Researcher: A lysine on a short helix, with a phenylalanine beside it, marks this site on signal peptidase I from Chloroflexota. The binder is a nanobody.

The target sequence, possibly a single domain, is: MLKNLFNQKINIIEKSMEPSLLNGSSIIMRKIIFFYKPKRFDIVHFKNNKKNLIKRVVGLSNETIQVRKGILIINGKRISENYISRNHIFDFPEIVIGKGELFVMGDSRKISIDSRKFGPVKTKNILSFYRF

The starting nanobody is: QVQLQESGGGLVQAGGSLRLSCAVSGSTLSNLNMGWYRQAPGKQREFVASILSDGETYYRDSVKGRFTISRDNAKNTVYLQMNSLKPEDTAVYYCNAEYSSDSIRPGPEYYWGQGTQVTVSS

Folding the sequences together gives this model.
């Protein structure tokens, strides 16, 4: 696979995606050339207020999202989150994610500044992604 | 512990302006991330704008350029200046707060006001 045409290496210089992505590590992400069709749990790279951020897609367009008693609830259904560290101590009120928007969170839930603080992000602003 | 009181809602014609206020007690604004959400009848609550404890602001795309969130630390109050209002801005607007640091979080994770009605007629 030609790395520079469709992929980019991103160096991780922060802790919001720990333990999934450690500070000081790197990840190969797929560049968005035309348009991005999101899947839940994608790891995405985007700019917000001129800062480069890497977060996980937790909520998709037109969904409701809530965290209640440490459990992620999407459209009223409990969603398992096996990628976060064990303390899920911050509840989040139920809100709707708009059309063409994504709700993104860092895996280090305690320290991450993400959509819980800056709201959903636009799908068109995603620059690259990593999908299992 | 933290208590929030919204005010400034009302009825306004399309193109008009309103300024919402959220008076905060029980903590200073320097310890809080503040935000506005709205809920139209029969709809779910959606994010509108936020101002973090460090002063950084964020906006829902559909209100960007029309709405401005700000704060006055001396009055311990957060404002939402809403200009160029449209009928689709009609909703109950809720102020919310959270502590900006876990080390000073003694109570609930999020605090909400009771809301103020904004109605924009066409």
């Amino acid at each position: 696979m030609l790395k520079n045409l469709f992929n980019q290496k991103i160096n991780i210089i922060e802790k919001s995606m720990e333990p999934s992505l450690l500070n000081g590590s790197s990840i190969i992400m797929r560049k968005i050339i035309f348009f991005y069709k999101p899947k839940r749990f994608d790891i995405v790279h985007f700019k917000n207020n001129k800062k480069n951020l890497i977060k996980r897609v937790v909520g998709l367009s037109n969904e409701t999202i809530q965290v209640r008693k440490g459990i992620l609830i999407i459209n009223g259904k409990r969603i398992s989150e096996n990628y976060i560290s064990r303390n899920h101590i911050f509840d989040f009120p139920e809100i709707v994610i708009g059309k063409g928007e994504l709700f993104v969170m860092g895996d280090s839930r305690k320290i991450s500044i993400d959509s819980r603080k800056f709201g959903p992000v636009k799908t068109k602003n995603i620059l690259s992604f990593y999908r299992f | 512990q933290v208590q929030l009181q919204e005010s400034g809602g009302g009825l306004v014609q399309a193109g008009g302006s309103l300024r919402l206020s959220c008076a905060v007690s029980g903590s200073t604004l320097s310890n809080l991330n503040m935000g506005w959400y709205r809920q139209a009848p029969g709809k779910q609550r959606e994010f509108v704008a936020s101002i973090l404890s460090d002063g950084e602001t964020y906006y829902r795309d559909s209100v960007k350029g029309r709405f401005t969130i700000s704060r006055d630390n001396a009055k311990n109050t957060v404002y939402l200046q809403m200009n160029s209002l449209k009928p689709e801005d009609t909703a109950v607007y809720y102020c919310n707060a959270e502590y900006s640091s876990d080390s000073i979080r003694p109570g609930p994770e999020y605090y909400w006001g009771q809301g103020t009605q904004v109605t924009v007629s066409s």

How do they meet?

Modeller: All structures and binding effects here are predictions, and experiments might show something different. Numbering is sequential along each chain, not by an antibody scheme.

That target lysine, Lys117, forms a salt bridge with Glu98 in the nanobody's CDR3 loop, while its backbone hydrogen-bonds to Ser50 in CDR2. The nanobody's framework also takes part: Phe47 lies against target Phe118 and Gly119, Tyr37 against target Ile95, and Trp112 against target Pro93. Each mutant is built from and compared with the current lead, initially this starting design.

Researcher: What does Y58P do?

Modeller: It gives a large predicted loss. Tyr58, in the binder's CDR2, rests against target Asn49 and Phe118, and with proline no reliable pose emerges. Proline removes the aromatic ring and constrains the backbone, either of which could be responsible.

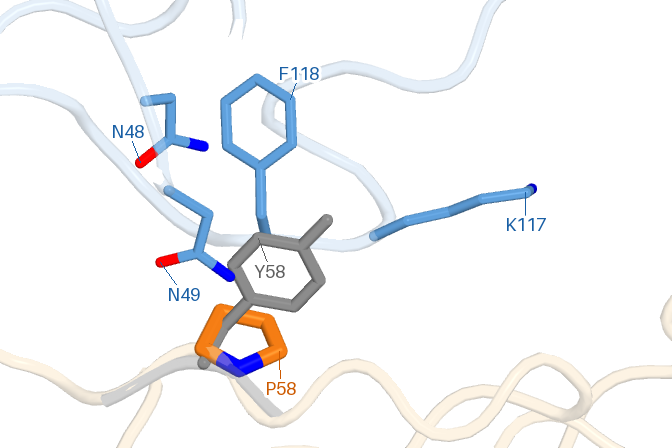
Y58P is overlaid on the lead's pose, with the old side chain gray, the new one orange, and target Asn48, Asn49, Lys117 and Phe118 blue. Here and below, any dashes link polar atoms that lie close in one sampled model; the text counts only contacts that most of the models share.

Researcher: And Y110N?

Modeller: It comes out behind in the prediction. Binder Tyr110, in CDR3, covers target Asp91, Phe92 and Pro93. The mutant's placement is uncertain, but a small polar amide probably cannot replace a broad ring on this partly hydrophobic patch.

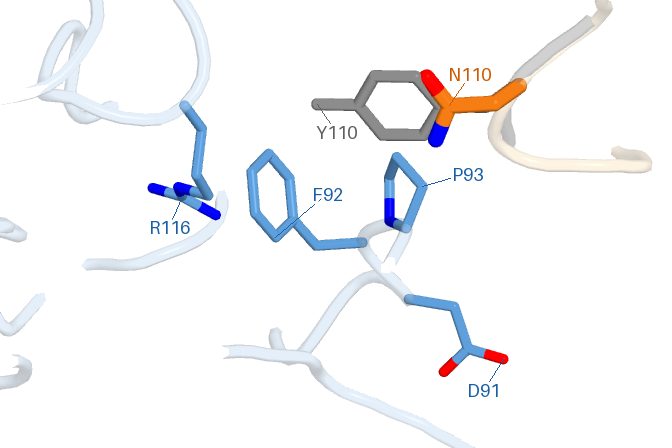
Y110N is shown with target Asp91, Phe92, Pro93 and Arg116.

Researcher: How does Y58R fare?

Modeller: It is predicted to impair binding severely. No dependable arrangement replaces the tyrosine's contacts with target Asn49 and Phe118. Arginine has reach, but its flexible, charged side chain seems a poor substitute beside a phenylalanine.

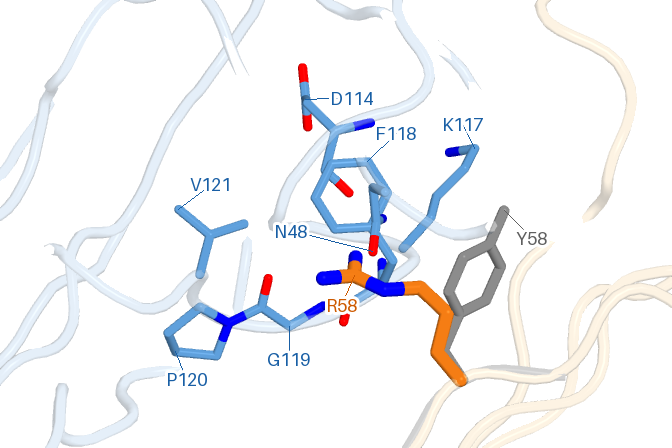
Y58R is overlaid on the lead's pose near target Asn48, Lys117 and Phe118.

Researcher: What about Y110R?

Modeller: The predicted loss is large, and the nanobody has no clear position on the target. Like asparagine, arginine gives up the ring that lies across target Asp91, Phe92 and Pro93. It could in principle pair with the aspartate, but both results suggest that aromatic packing matters more.

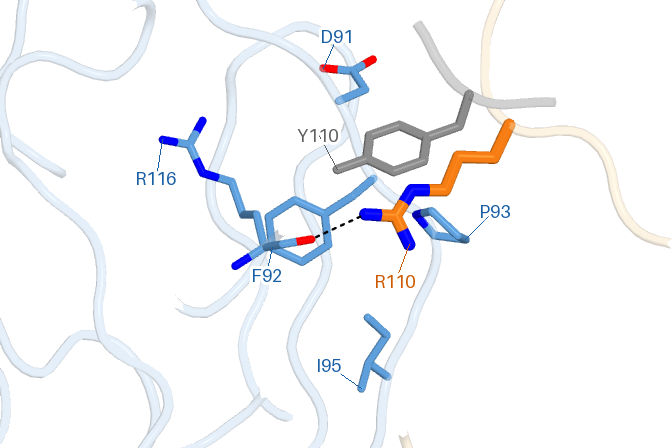
Y110R appears beside target Asp91, Phe92, Pro93 and Ile95.

Researcher: What happens with Y58V+D102S?

Modeller: The pair falls far behind in the prediction. Valine shortens the side chain facing target Asn49 and Phe118, while serine replaces a CDR3 aspartate touching target Lys110. The resulting contacts are uncertain, and neither mutation can be blamed individually.

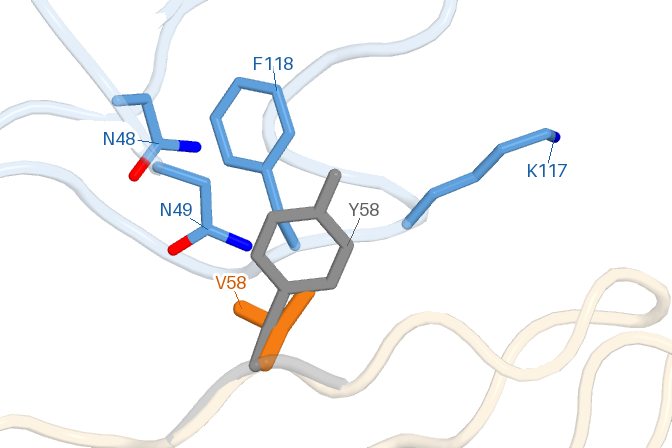
Y58V is overlaid on the lead's pose near target Asn49 and Phe118.

Researcher: And L52V?

Modeller: That brings a large predicted loss. Binder Leu52, in CDR2, makes a hydrophobic contact with target Ile113. Valine is one carbon shorter and branches closer to the backbone, so it may fit poorly, though there is no trustworthy pose to confirm this.

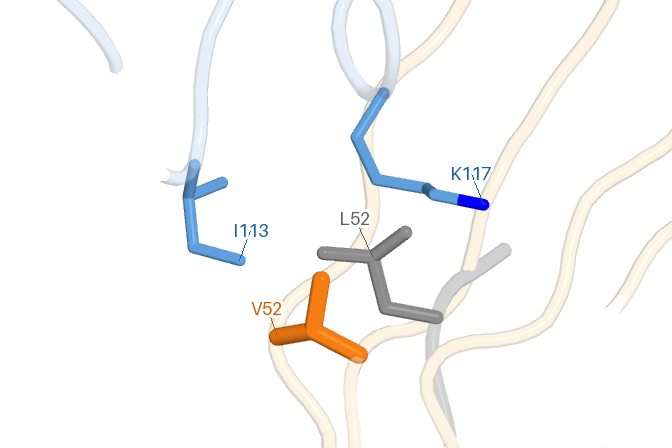
L52V is shown with target Ile113 and Lys117.

Researcher: What does Y58H give?

Modeller: It is predicted to impair binding sharply, leaving the complex ill defined. Histidine keeps an aromatic ring where tyrosine meets target Asn49 and Phe118, but a smaller, more polar one. Aromaticity alone appears insufficient.

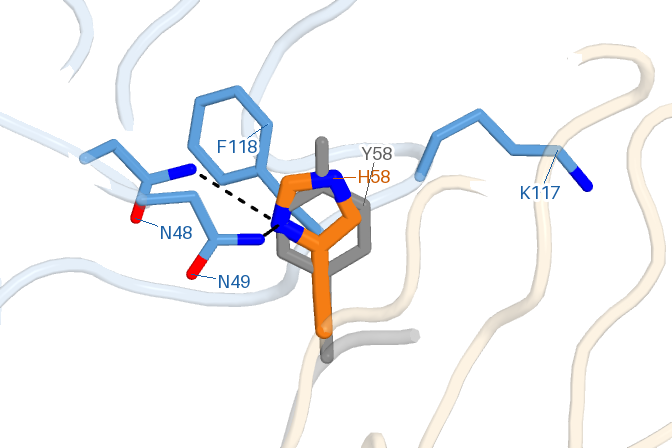
Y58H appears with target Asn48, Asn49, Lys117 and Phe118.

Researcher: How about L52I?

Modeller: It comes out far behind in the prediction, with no settled pose. Isoleucine matches leucine in size and is similarly hydrophobic, but shares valine's early branch. Together, these mutants suggest that leucine's shape matters, either for meeting target Ile113 or for the loop's conformation.

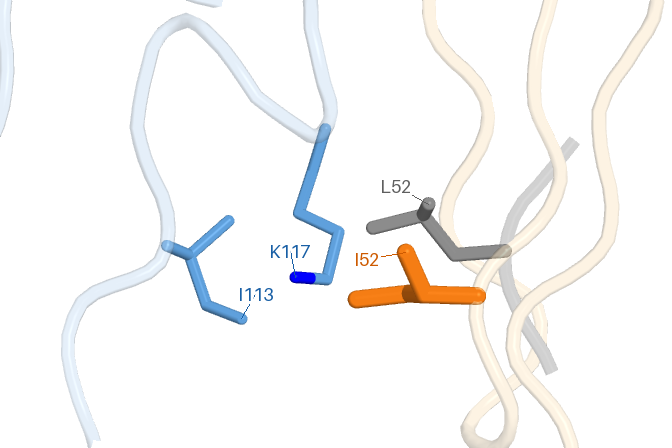
L52I is drawn beside target Ile113 and Lys117.

Researcher: And D102Y?

Modeller: A large predicted loss follows. Binder Asp102 touches target Lys110, whereas the tyrosine mutant cannot be placed reliably. Removing a negative charge near the lysine might hurt, as might adding bulk to the loop.

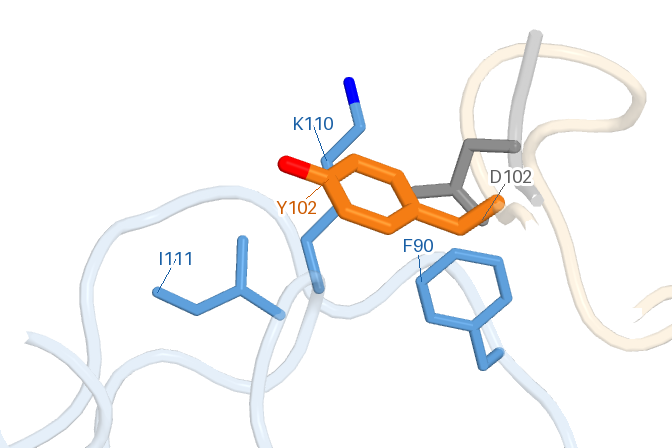
D102Y is overlaid on the lead's pose near target Phe90, Lys110 and Ile111.

Researcher: What is the result for E98Y?

Modeller: It is predicted to impair binding greatly. Neutral tyrosine cannot keep the glutamate's salt bridge to target Lys117, and no convincing pose remains. The position probably needs a negative charge, has little room for a ring, or both.

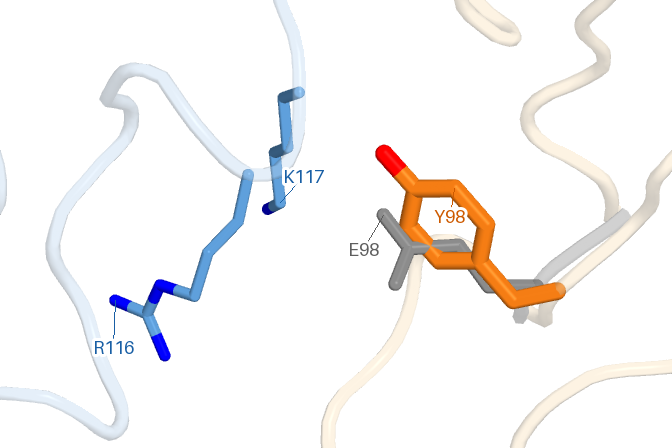
E98Y is shown with target Arg116 and Lys117.

Researcher: What happens with N33H+G107P?

Modeller: This is a predicted gain, and the double mutant becomes the current lead. In the binder's CDR1, Asn33 only grazes target Lys117, whereas His33 packs against it. Binder position 107, in CDR3, has no steady target contact as either glycine or proline. Nearby, binder Glu109 loses its contact with target Phe90 and its hydrogen bond to the backbone of target Asp91.

The histidine ring may offer the lysine a broader surface, and proline may stiffen the loop, but their contributions cannot be separated.

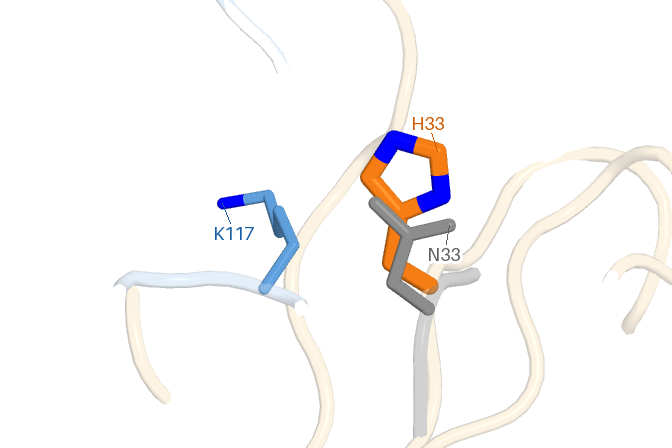
N33H is drawn beside target Lys117.

Researcher: On that lead, what does Y58Q do?

Modeller: It falls far behind in the prediction. Glutamine can form hydrogen bonds, but presumably lacks the flat surface that tyrosine presents to target Asn49 and Phe118. Its own contacts are unresolved.

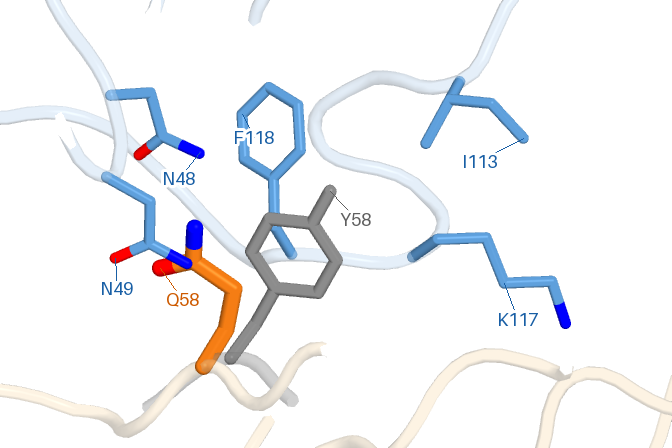
Y58Q appears with target Asn48, Asn49, Ile113 and Phe118.

Researcher: And E98D?

Modeller: It is predicted to improve binding and joins N33H+G107P in the current lead. Aspartate keeps the salt bridge to target Lys117 with one fewer methylene group. Binder Arg105 also comes close to that lysine, normally an unfavorable pairing of like charges. The contacts therefore do not explain the gain, although a shorter acid might sacrifice less flexibility in forming the bridge.

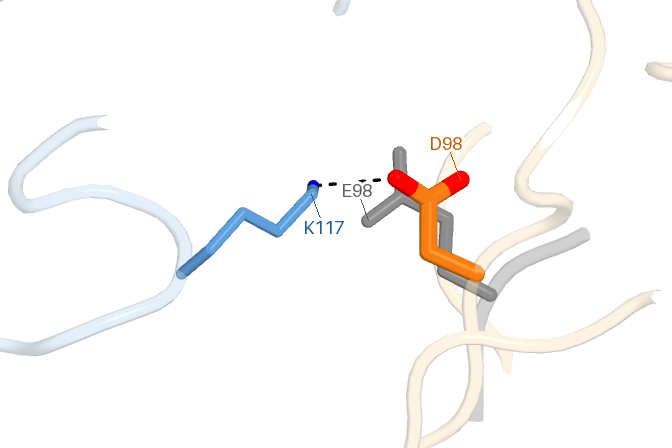
E98D is shown with target Lys117.

Researcher: How does N96G fare?

Modeller: It comes out ahead in the prediction and is carried into the current lead. Neither asparagine nor glycine at this CDR3 position touches the target steadily, so the effect is probably indirect. Binder Leu52 regains the contact with target Ile113 seen in the starting design. Binder Arg105 no longer sits near target Lys117 or against target Phe90, and binder Glu56 loses its hydrogen bond to target Asn49. Glycine may let the loop settle differently, easing charge repulsion at the cost of some contacts.

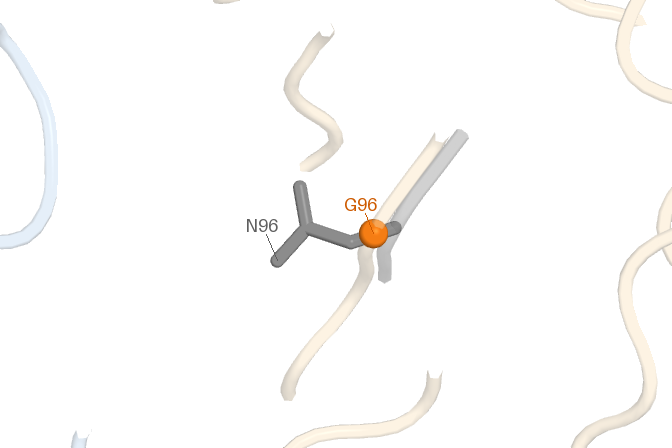
N96G is shown with no target residue close enough to draw.

Researcher: What does Y58R do in this background?

Modeller: It again gives a large predicted loss. Binder Tyr58 now lies against target Asn48 as well as Asn49 and Phe118, and arginine leaves the pose in doubt. The accumulated mutations apparently do not make the ring dispensable.

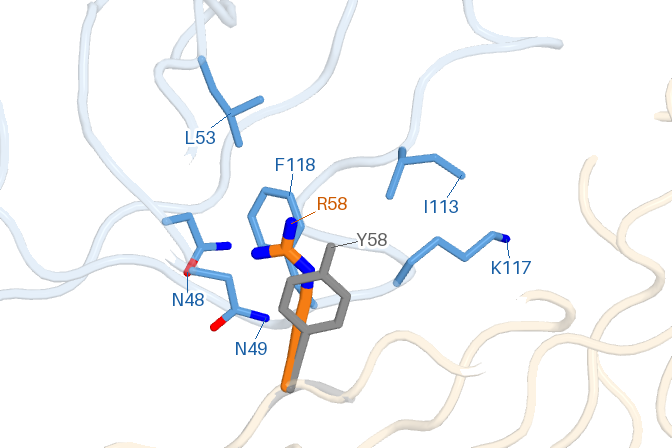
Y58R is overlaid on the lead's pose near target Asn48, Asn49, Leu53 and Phe118.

Researcher: And Y58D?

Modeller: It is predicted to impair binding heavily, with no reliable placement. Aspartate is probably too short to span target Asn48, Asn49 and Phe118 as tyrosine does, and burying its charge there would be costly.

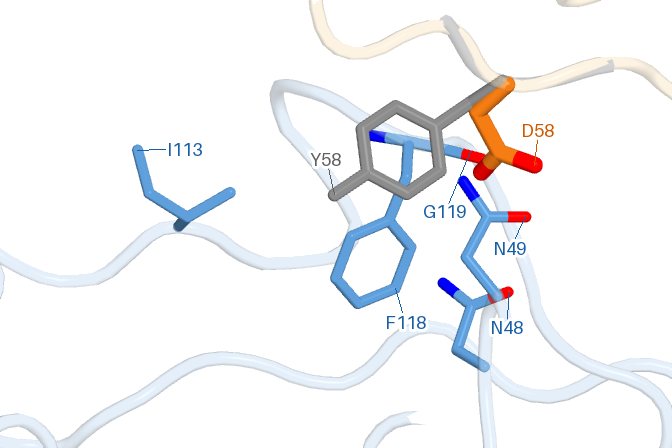
Y58D is overlaid on the lead's pose near target Asn48, Asn49 and Phe118.

Researcher: Which design is best overall?

Modeller: The one carrying N33H+N96G+E98D+G107P, which comes out far ahead of the start in the prediction and has a confidently modelled interface.

Its sequence is: QVQLQESGGGLVQAGGSLRLSCAVSGSTLSNLHMGWYRQAPGKQREFVASILSDGETYYRDSVKGRFTISRDNAKNTVYLQMNSLKPEDTAVYYCGADYSSDSIRPPPEYYWGQGTQVTVSS

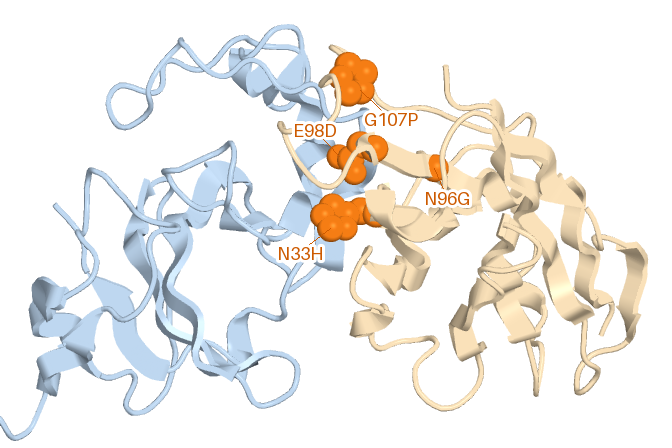
The whole final complex shows the target in pale blue and the binder in pale orange, with side chains that differ from the start as orange spheres.

Researcher: What does this target want from a binder?

Modeller: The predictions favor an acid at binder position 98 to pair with target Lys117, with aspartate ahead of glutamate. They also favor binder His33 against that lysine, though only its combination with Pro107 is tested, and glycine at binder position 96, which makes no steady contact.

Around that center, they favor binder Tyr58 against target Asn48, Asn49 and Phe118, binder Leu52 against target Ile113 and Lys117, and binder Tyr110 against target Pro93. The nanobody's framework adds aromatic packing through Tyr37, Phe47 and Trp112, while binder Glu56 and Arg60 form salt bridges with target Lys51 and Glu101, respectively. No mutant tests these additional contacts.

The predictions argue against trading binder Tyr58 or Tyr110 for smaller or charged residues, putting valine or isoleucine at binder position 52, or introducing tyrosine at binder position 98 or 102. At the packing positions, side-chain shape appears to matter as well as chemical class.